The target is a GAF domain-containing protein from Gammaproteobacteria.

Target sequence: MIDTLLRRELNAVEIASYQARGATEVFLAIDKSLQRMVGHRLLTILTYDDTMSAAMRLYSSQPKIYPAGISDPIVSSSWADQLLRHGQPYVGNCAADLDRVFAYHDRLASLKLGSVVNMPIRWRGKVKGTLNMLDGEGHYTALDIDAVKAIAHMALPALLDG

Starting minibinder: MSRRRRRELMYYANAIMQYFQQALEKAPPEERAKILEKYEEARESLAKTFPKEAELVYAIFEAFLEYFEVLLKFLEKEE

Computed backbone of the complex, before any changes:
């Protein structure tokens, strides 16, 4: 049952958060939880400045080929507006969908990415961060978006605590 | 915040979350709004106990509120 799995994964992230010495250990627990629940080949957690002019990558599940600590400018688009201004999740299920929302790098070619989930993490009515999962084509077609939302928001205290 | 103070905060927060999850699961639909009012009261009480960490308390409670909203959607489908 989805509720039982979600409850177990929430508890696992909560325990890890209790024991964590910093934000990265919380993000790692969320990464592992979402790997068990839905799967991903790349997971990132980003934070945004107050002007929404740039995104900072705080976490990457693939640190050697897609490292954390990189700040990228935010290009205005209807996708960025829906995700960051309106706080609406995005799910893309094919390479064309992915190309519209993800700046691809040659070093990621071995991952064969073709689907994406962008989950906004909201704080007091604003998007404070996003959790992003990528996988092969069609992987997120039957996604339980509410379960992802619940787990992703467990990052919120770590995003604010620094 | 010391590691001991952080562990103490997380201990109480965890106990509170387990309590409210069970309360929401057991309560009839008409009582859920009152349970969520008590959740807000628990947030304020915990923030008073850990005043230097009040913003962290609020963030923890907001994160779990997202989960509780998902839980309530699930419970409504089963009813």
């Amino acid at each position: 049952m989805i509720d039982t799995l979600l409850r177990r994964e929430l508890n696992a992230v909560e325990i890890a958060s209790y024991q964590a010495r910093g934000a990265t250990e919380v993000f790692l627990a969320i990464d592992k939880s979402l790997q068990r629940m839905v799967g991903h080949r790349l997971l990132t957690i980003l934070t945004y400045d107050d002007t929404m002019s740039a995104a900072m990558r705080l976490y990457s599940s693939q640190p050697k080929i897609y490292p954390a600590g990189i700040s990228d400018p935010i290009v205005s688009s209807s996708w960025a507006d829906q995700l960051l201004r309106h706080g609406q999740p995005y799910v893309g299920n094919c390479a064309a969908d992915l190309d519209r929302v993800f700046a691809y790098h040659d070093r990621l070619a071995s991952l064969k990415l073709g689907s994406v989930v962008n989950m906004p993490i909201r704080w007091r009515g604003k998007v404070k961060g996003t959790l992003n999962m990528l996988d092969g084509e069609g992987h997120y077609t039957a996604l339980d978006i509410d379960a992802v939302k619940a787990i992703a928001h467990m990052a919120l205290p770590a995003l604010l605590d620094g | 915040m010391s590691r001991r103070r952080r562990r103490e905060l997380m201990y109480y927060a965890n106990a509170i979350m387990q309590y409210f999850q069970q309360a929401l699961e057991k309560a009839p639909p008409e009582e859920r709004a009152k349970i969520l009012e008590k959740y807000e009261e628990a947030r304020e009480s915990l923030a008073k106990t850990f005043p230097k960490e009040a913003e962290l308390v609020y963030a923890i409670f907001e994160a779990f509120l997202e989960y509780f909203e998902v839980l309530l959607k699930f419970l409504e489908k089963e009813e």

All structures and binding effects described here were predicted by computation, and none was measured.

## Round 1: A59Y and F64S

Both mutations fell in the binder's third helix, where A59 sat against target W123, L156 and P157, and F64 against target L10, E14 and M154. Together they were predicted to diminish binding sharply. The variant had no reliable bound arrangement. Tyrosine may have crowded a tight spot, or serine may have left a hydrophobic patch uncovered, but the effects could not be separated.

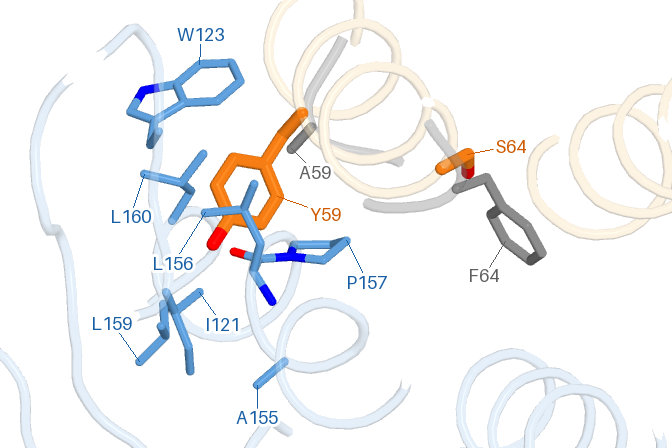
A59Y and F64S laid onto the starting pose near target W123, L156 and P157, with old side chains gray, new ones orange and target residues blue. Each close-up shows one of several predicted models, with close polar atoms joined by dashes; the text counts only contacts that most of the models share.

## Round 2: Y67F

Binder Y67, also in helix 3, rested on target L6, L10 and A150. Removing its hydroxyl was predicted to diminish binding. F67 kept L6 and L10 but traded A150 for target R7, while binder Q21 lost touch with that arginine. The hydroxyl may have helped seat the ring, although no hydrogen bond was seen.

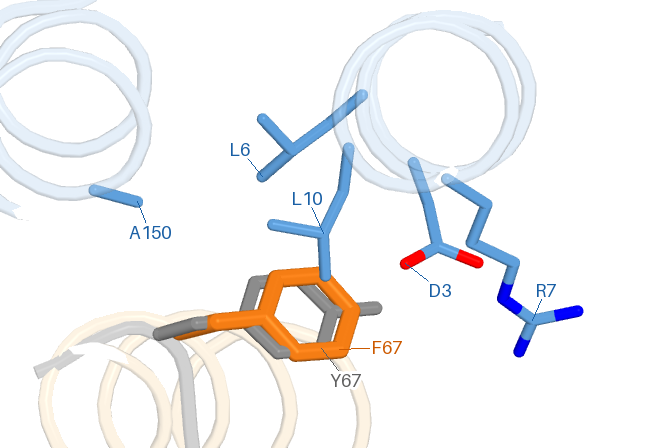
Y67F with target L6, R7, L10 and A150.

## Round 3: E66Q

Next door, binder E66 lay against target H153. The swap to glutamine was predicted to boost binding, and E66Q entered the baseline. Q66 touched the same histidine, so the contacts did not explain the gain. Possibly a neutral amide was cheaper to shield from water than a carboxylate without a salt bridge.

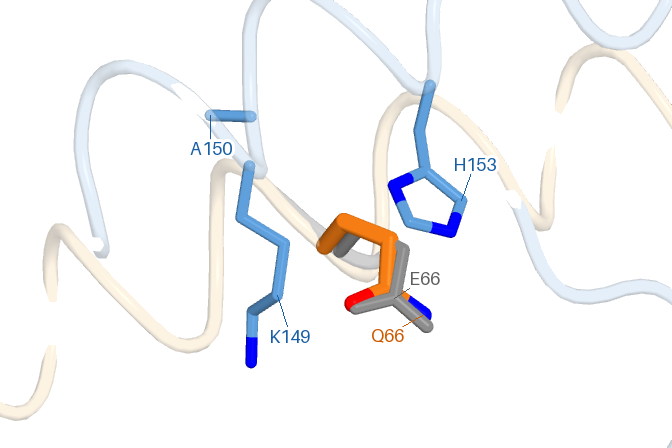
E66Q beside target K149, A150 and H153.

## Round 4: E55Q

Binder E55, early in helix 3, formed a salt bridge with R124 in a target loop. Here, replacing the acid with an amide was predicted to diminish binding greatly, and no dependable pose emerged. Glutamine has nearly the same shape as glutamate, which pointed to the charge as the important feature. Unlike E66, this glutamate had a positive partner to lose.

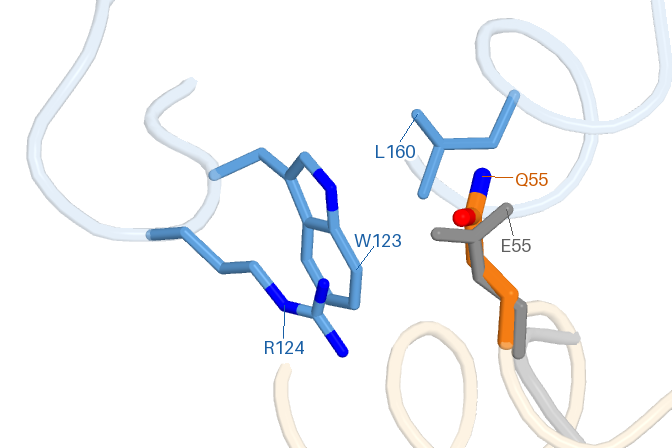
E55Q near target W123, R124 and L160.

## Round 5: M10L

In helix 1, binder M10 leaned on target S17 and Y18. Leucine was predicted to diminish binding severely. The model could not place this variant with confidence, leaving no contacts to interpret. Both residues are hydrophobic, so the shorter, branched shape of leucine was the likelier problem.

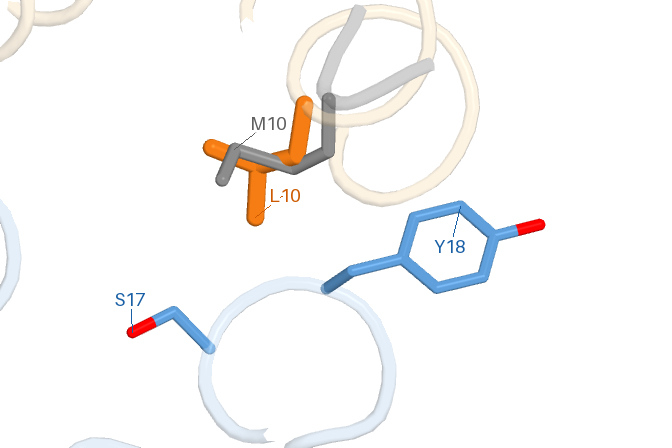
M10L next to target S17 and Y18.

## Round 6: F64G

This mutation stripped away the binder ring that covered target L10, E14 and M154. A steep drop in predicted binding followed, with no credible docked structure. Glycine probably left a cavity, and its flexibility may also have weakened helix 3. The result suggested that losing F64 could have been enough to account for round 1.

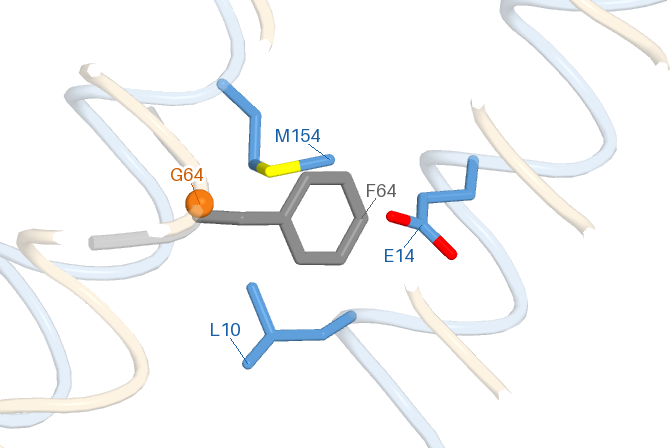
F64G facing target L10, E14 and M154.

## Round 7: Q21E

Binder Q21, in helix 1, only grazed target R7 in the baseline. Glutamate was predicted to boost binding, so Q21E was kept alongside E66Q. E21 formed a salt bridge with that arginine, while binder M10 slipped off target S17. The new charge pair likely turned a marginal contact into a useful one.

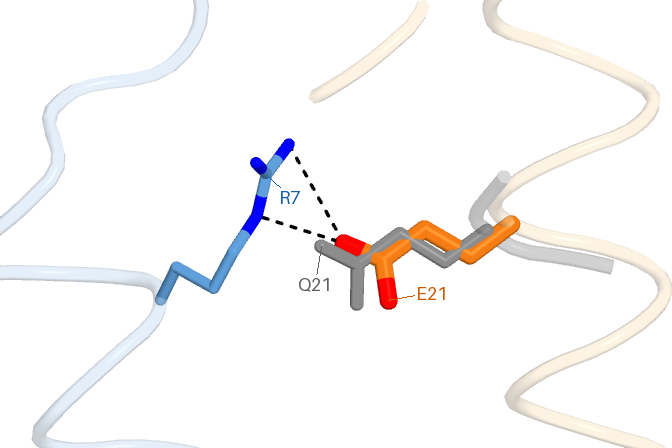
Q21E and target R7.

## Round 8: A59F and E69D

Within binder helix 3, A59 was nestled against target W123 and P157, whereas E69 had no lasting contact with the target. The pair was predicted to diminish binding heavily, and the complex could not be modelled reliably. As in round 1, a large ring at position 59 may not have fit. That position was never mutated alone, however, and aspartate's poorer helix-forming tendency could have contributed.

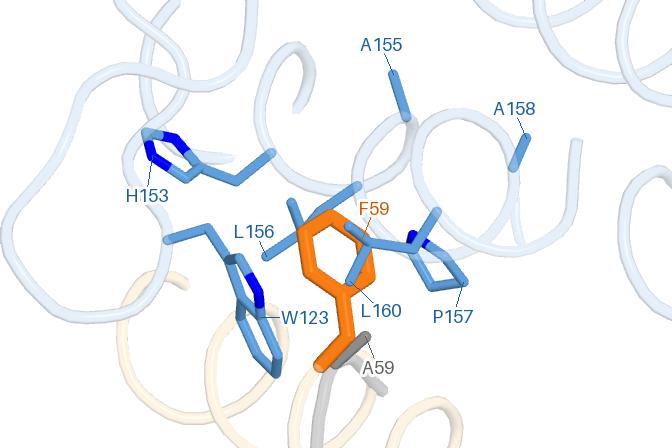
A59F overlaid on the baseline pose, among target W123, L156, P157 and L160.

## Round 9: Y67M

By this point, binder Y67 contacted target I2, L6 and L10. With methionine in its place, predicted binding was greatly diminished and the pose became uncertain. Hydrophobicity alone seemed insufficient here, perhaps because a flexible chain could not cover these aliphatic residues as a broad, rigid ring did.

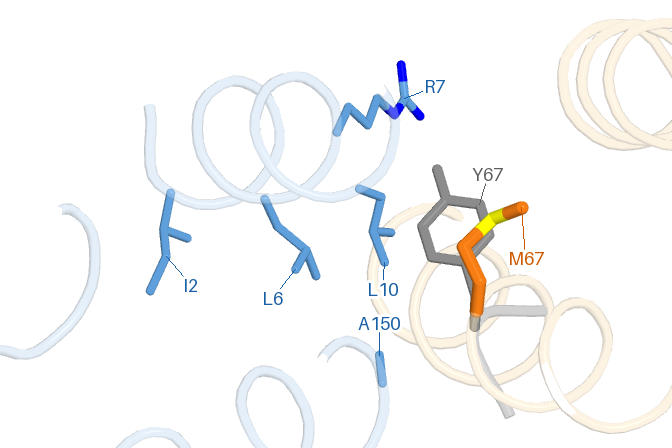
Y67M among target I2, L6, L10 and A150.

## Round 10: R7K and Y67H

Binder R7, in helix 1, just brushed target Y18, and binder Y67 still lay on target I2, L6 and L10. This combination was predicted to diminish binding drastically, giving no trustworthy pose. A smaller, more polar ring on a hydrophobic patch was the likelier cause, since phenylalanine and methionine had also fallen short of tyrosine. An effect of R7K could not be excluded.

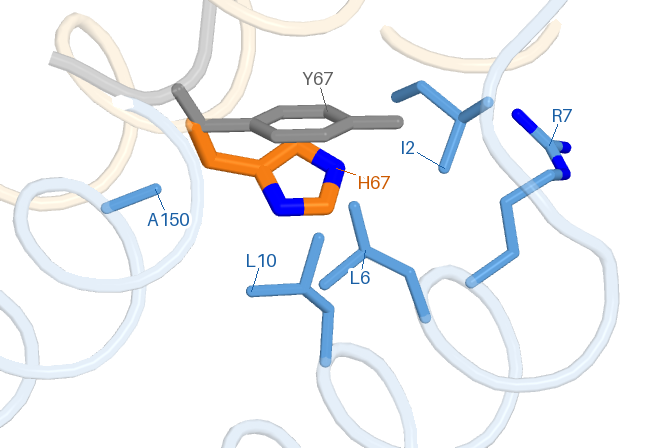
Y67H with target I2, L6, L10 and A150.

## Round 11: E25M and E55R

Binder E25, in helix 1, was salt-bridged to target R7, while binder E55 paired with target R124 and lay against W123. Replacing both acids was predicted to diminish binding by a wide margin.

M25 made no stable contact, and R55 touched target L160 while sitting near the like-charged target K128. Binder E21 gained packing against target R7 and binder A59 reached target L160, but binder F64 lost target L10. The missing salt bridges and added repulsion probably outweighed the new packing. This agreed with round 4, though it left the separate value of E25 unknown.

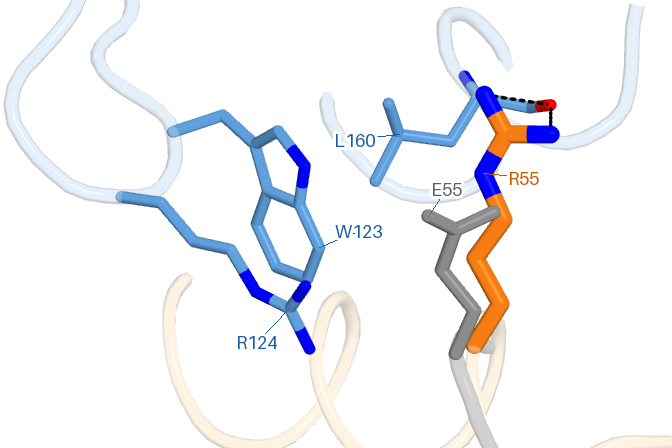
E55R near target W123, R124 and L160.

## Round 12: Q18H

Binder Q18, in helix 1, had no persistent partner on the target. Histidine there was predicted to boost binding and joined the baseline. H18 both hydrogen-bonded to target E14 and packed against it, which plausibly explained the gain, as an imidazole can donate a hydrogen bond to a carboxylate. Elsewhere, binder M10 regained target S17, and binder F64 drew away from target L10 and E14.

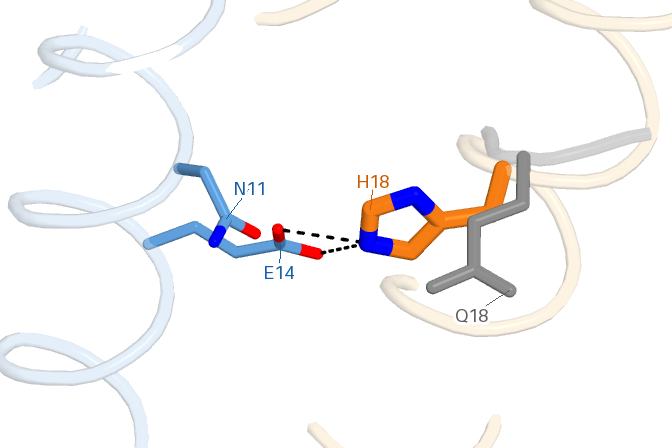
Q18H beside target N11 and E14.

## Round 13: M10P and L71I

Binder M10 spanned target S17 and Y18, and binder L71, late in helix 3, lightly touched target I2 and R7. Predicted binding was diminished by the two mutations together.

P10 retained only target Y18, and I71 packed against target I2. Binder F64 and K73 picked up packing with target E14 and D146, respectively, while binder H18 lost its packing on E14 and binder R3 moved away from the like-charged target R21. Proline's short reach and tendency to disrupt helices made it the stronger suspect, though L71I was not tested separately.

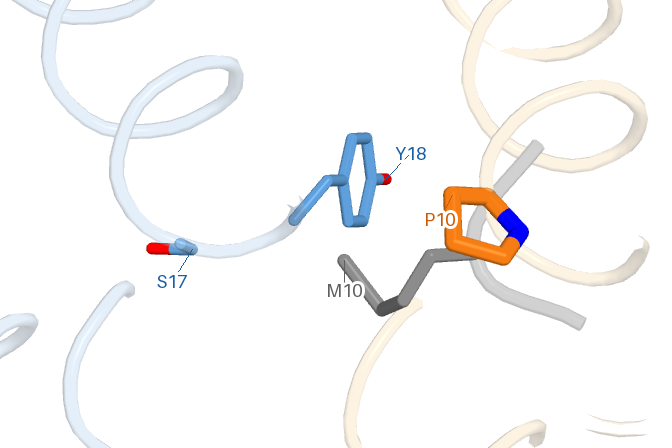
M10P next to target S17 and Y18.

## Round 14: M10Y and Y58E

Binder M10 again started on target S17 and Y18, and binder Y58, in helix 3, rested against target W123. The double mutation was predicted to boost binding, and both substitutions were carried forward.

Y10 kept the methionine's partners. E58 stayed against W123 and added a salt bridge to target R124. That charge pair was an appealing explanation, and tyrosine may have supplied the reach that leucine and proline lacked, but neither mutation could be credited individually.

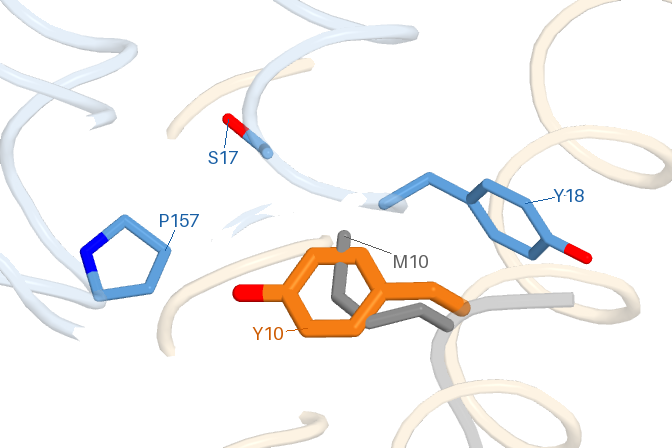
M10Y with target S17, Y18 and P157.

## Round 15: L71N

Binder L71 now packed against target I2. Asparagine left predicted binding essentially unchanged, and the baseline kept its leucine. N71 still touched I2, and binder E25 gained a contact with it too. This spot by the target's N-terminus was probably exposed enough to accept a polar side chain.

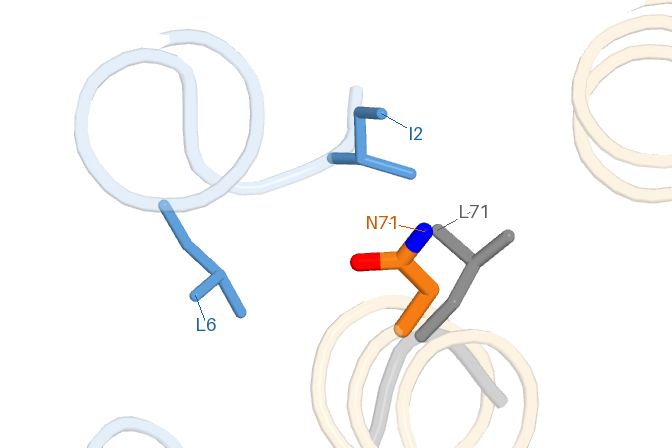
L71N near target I2 and L6.

## The final design and what the target favors

The best design came from round 14 and carried M10Y, Q18H, Q21E, Y58E and E66Q. It had a confidently modelled interface and was predicted to bind far better than the starting minibinder.

Final sequence: MSRRRRRELYYYANAIMHYFEQALEKAPPEERAKILEKYEEARESLAKTFPKEAELVEAIFEAFLQYFEVLLKFLEKEE

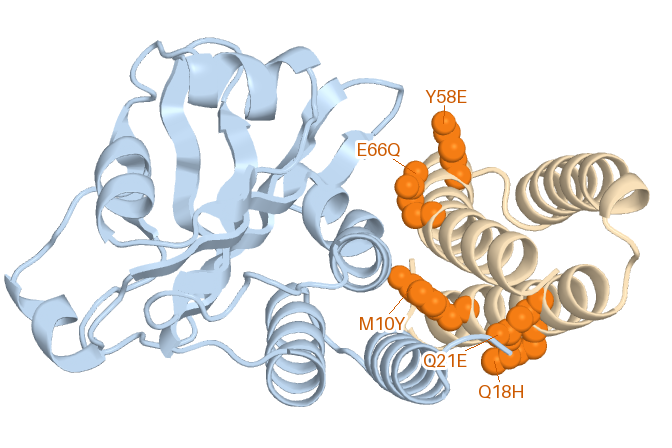
The final complex, with the target pale blue, the binder pale orange and side chains that differ from the start shown as orange spheres.

The predictions favor a closely fitted hydrophobic face on binder helix 3. That means tyrosine at 67 over target I2, L6, L10 and A150, and a bulky residue such as phenylalanine at 64 against target M154. Position 59, against target W123, L156 and P157, is probably best kept small, though the evidence comes only from double mutants.

Around this core, the predictions favor acids facing the target's arginines, with binder E21 and E25 at target R7, and binder E55 and E58 at target R124. Single mutations support E21 and E55 most directly. Histidine at binder position 18 suits target E14, and neutral glutamine at 66 suits target H153. Position 10 appears to need methionine or tyrosine to span target S17 and Y18, while 71 seems tolerant.

The predictions argue against removing or reversing the charge at binder position 55, shrinking 64, replacing the tyrosine at 67, or putting leucine at 10. Proline at 10 and large rings at 59 also look risky.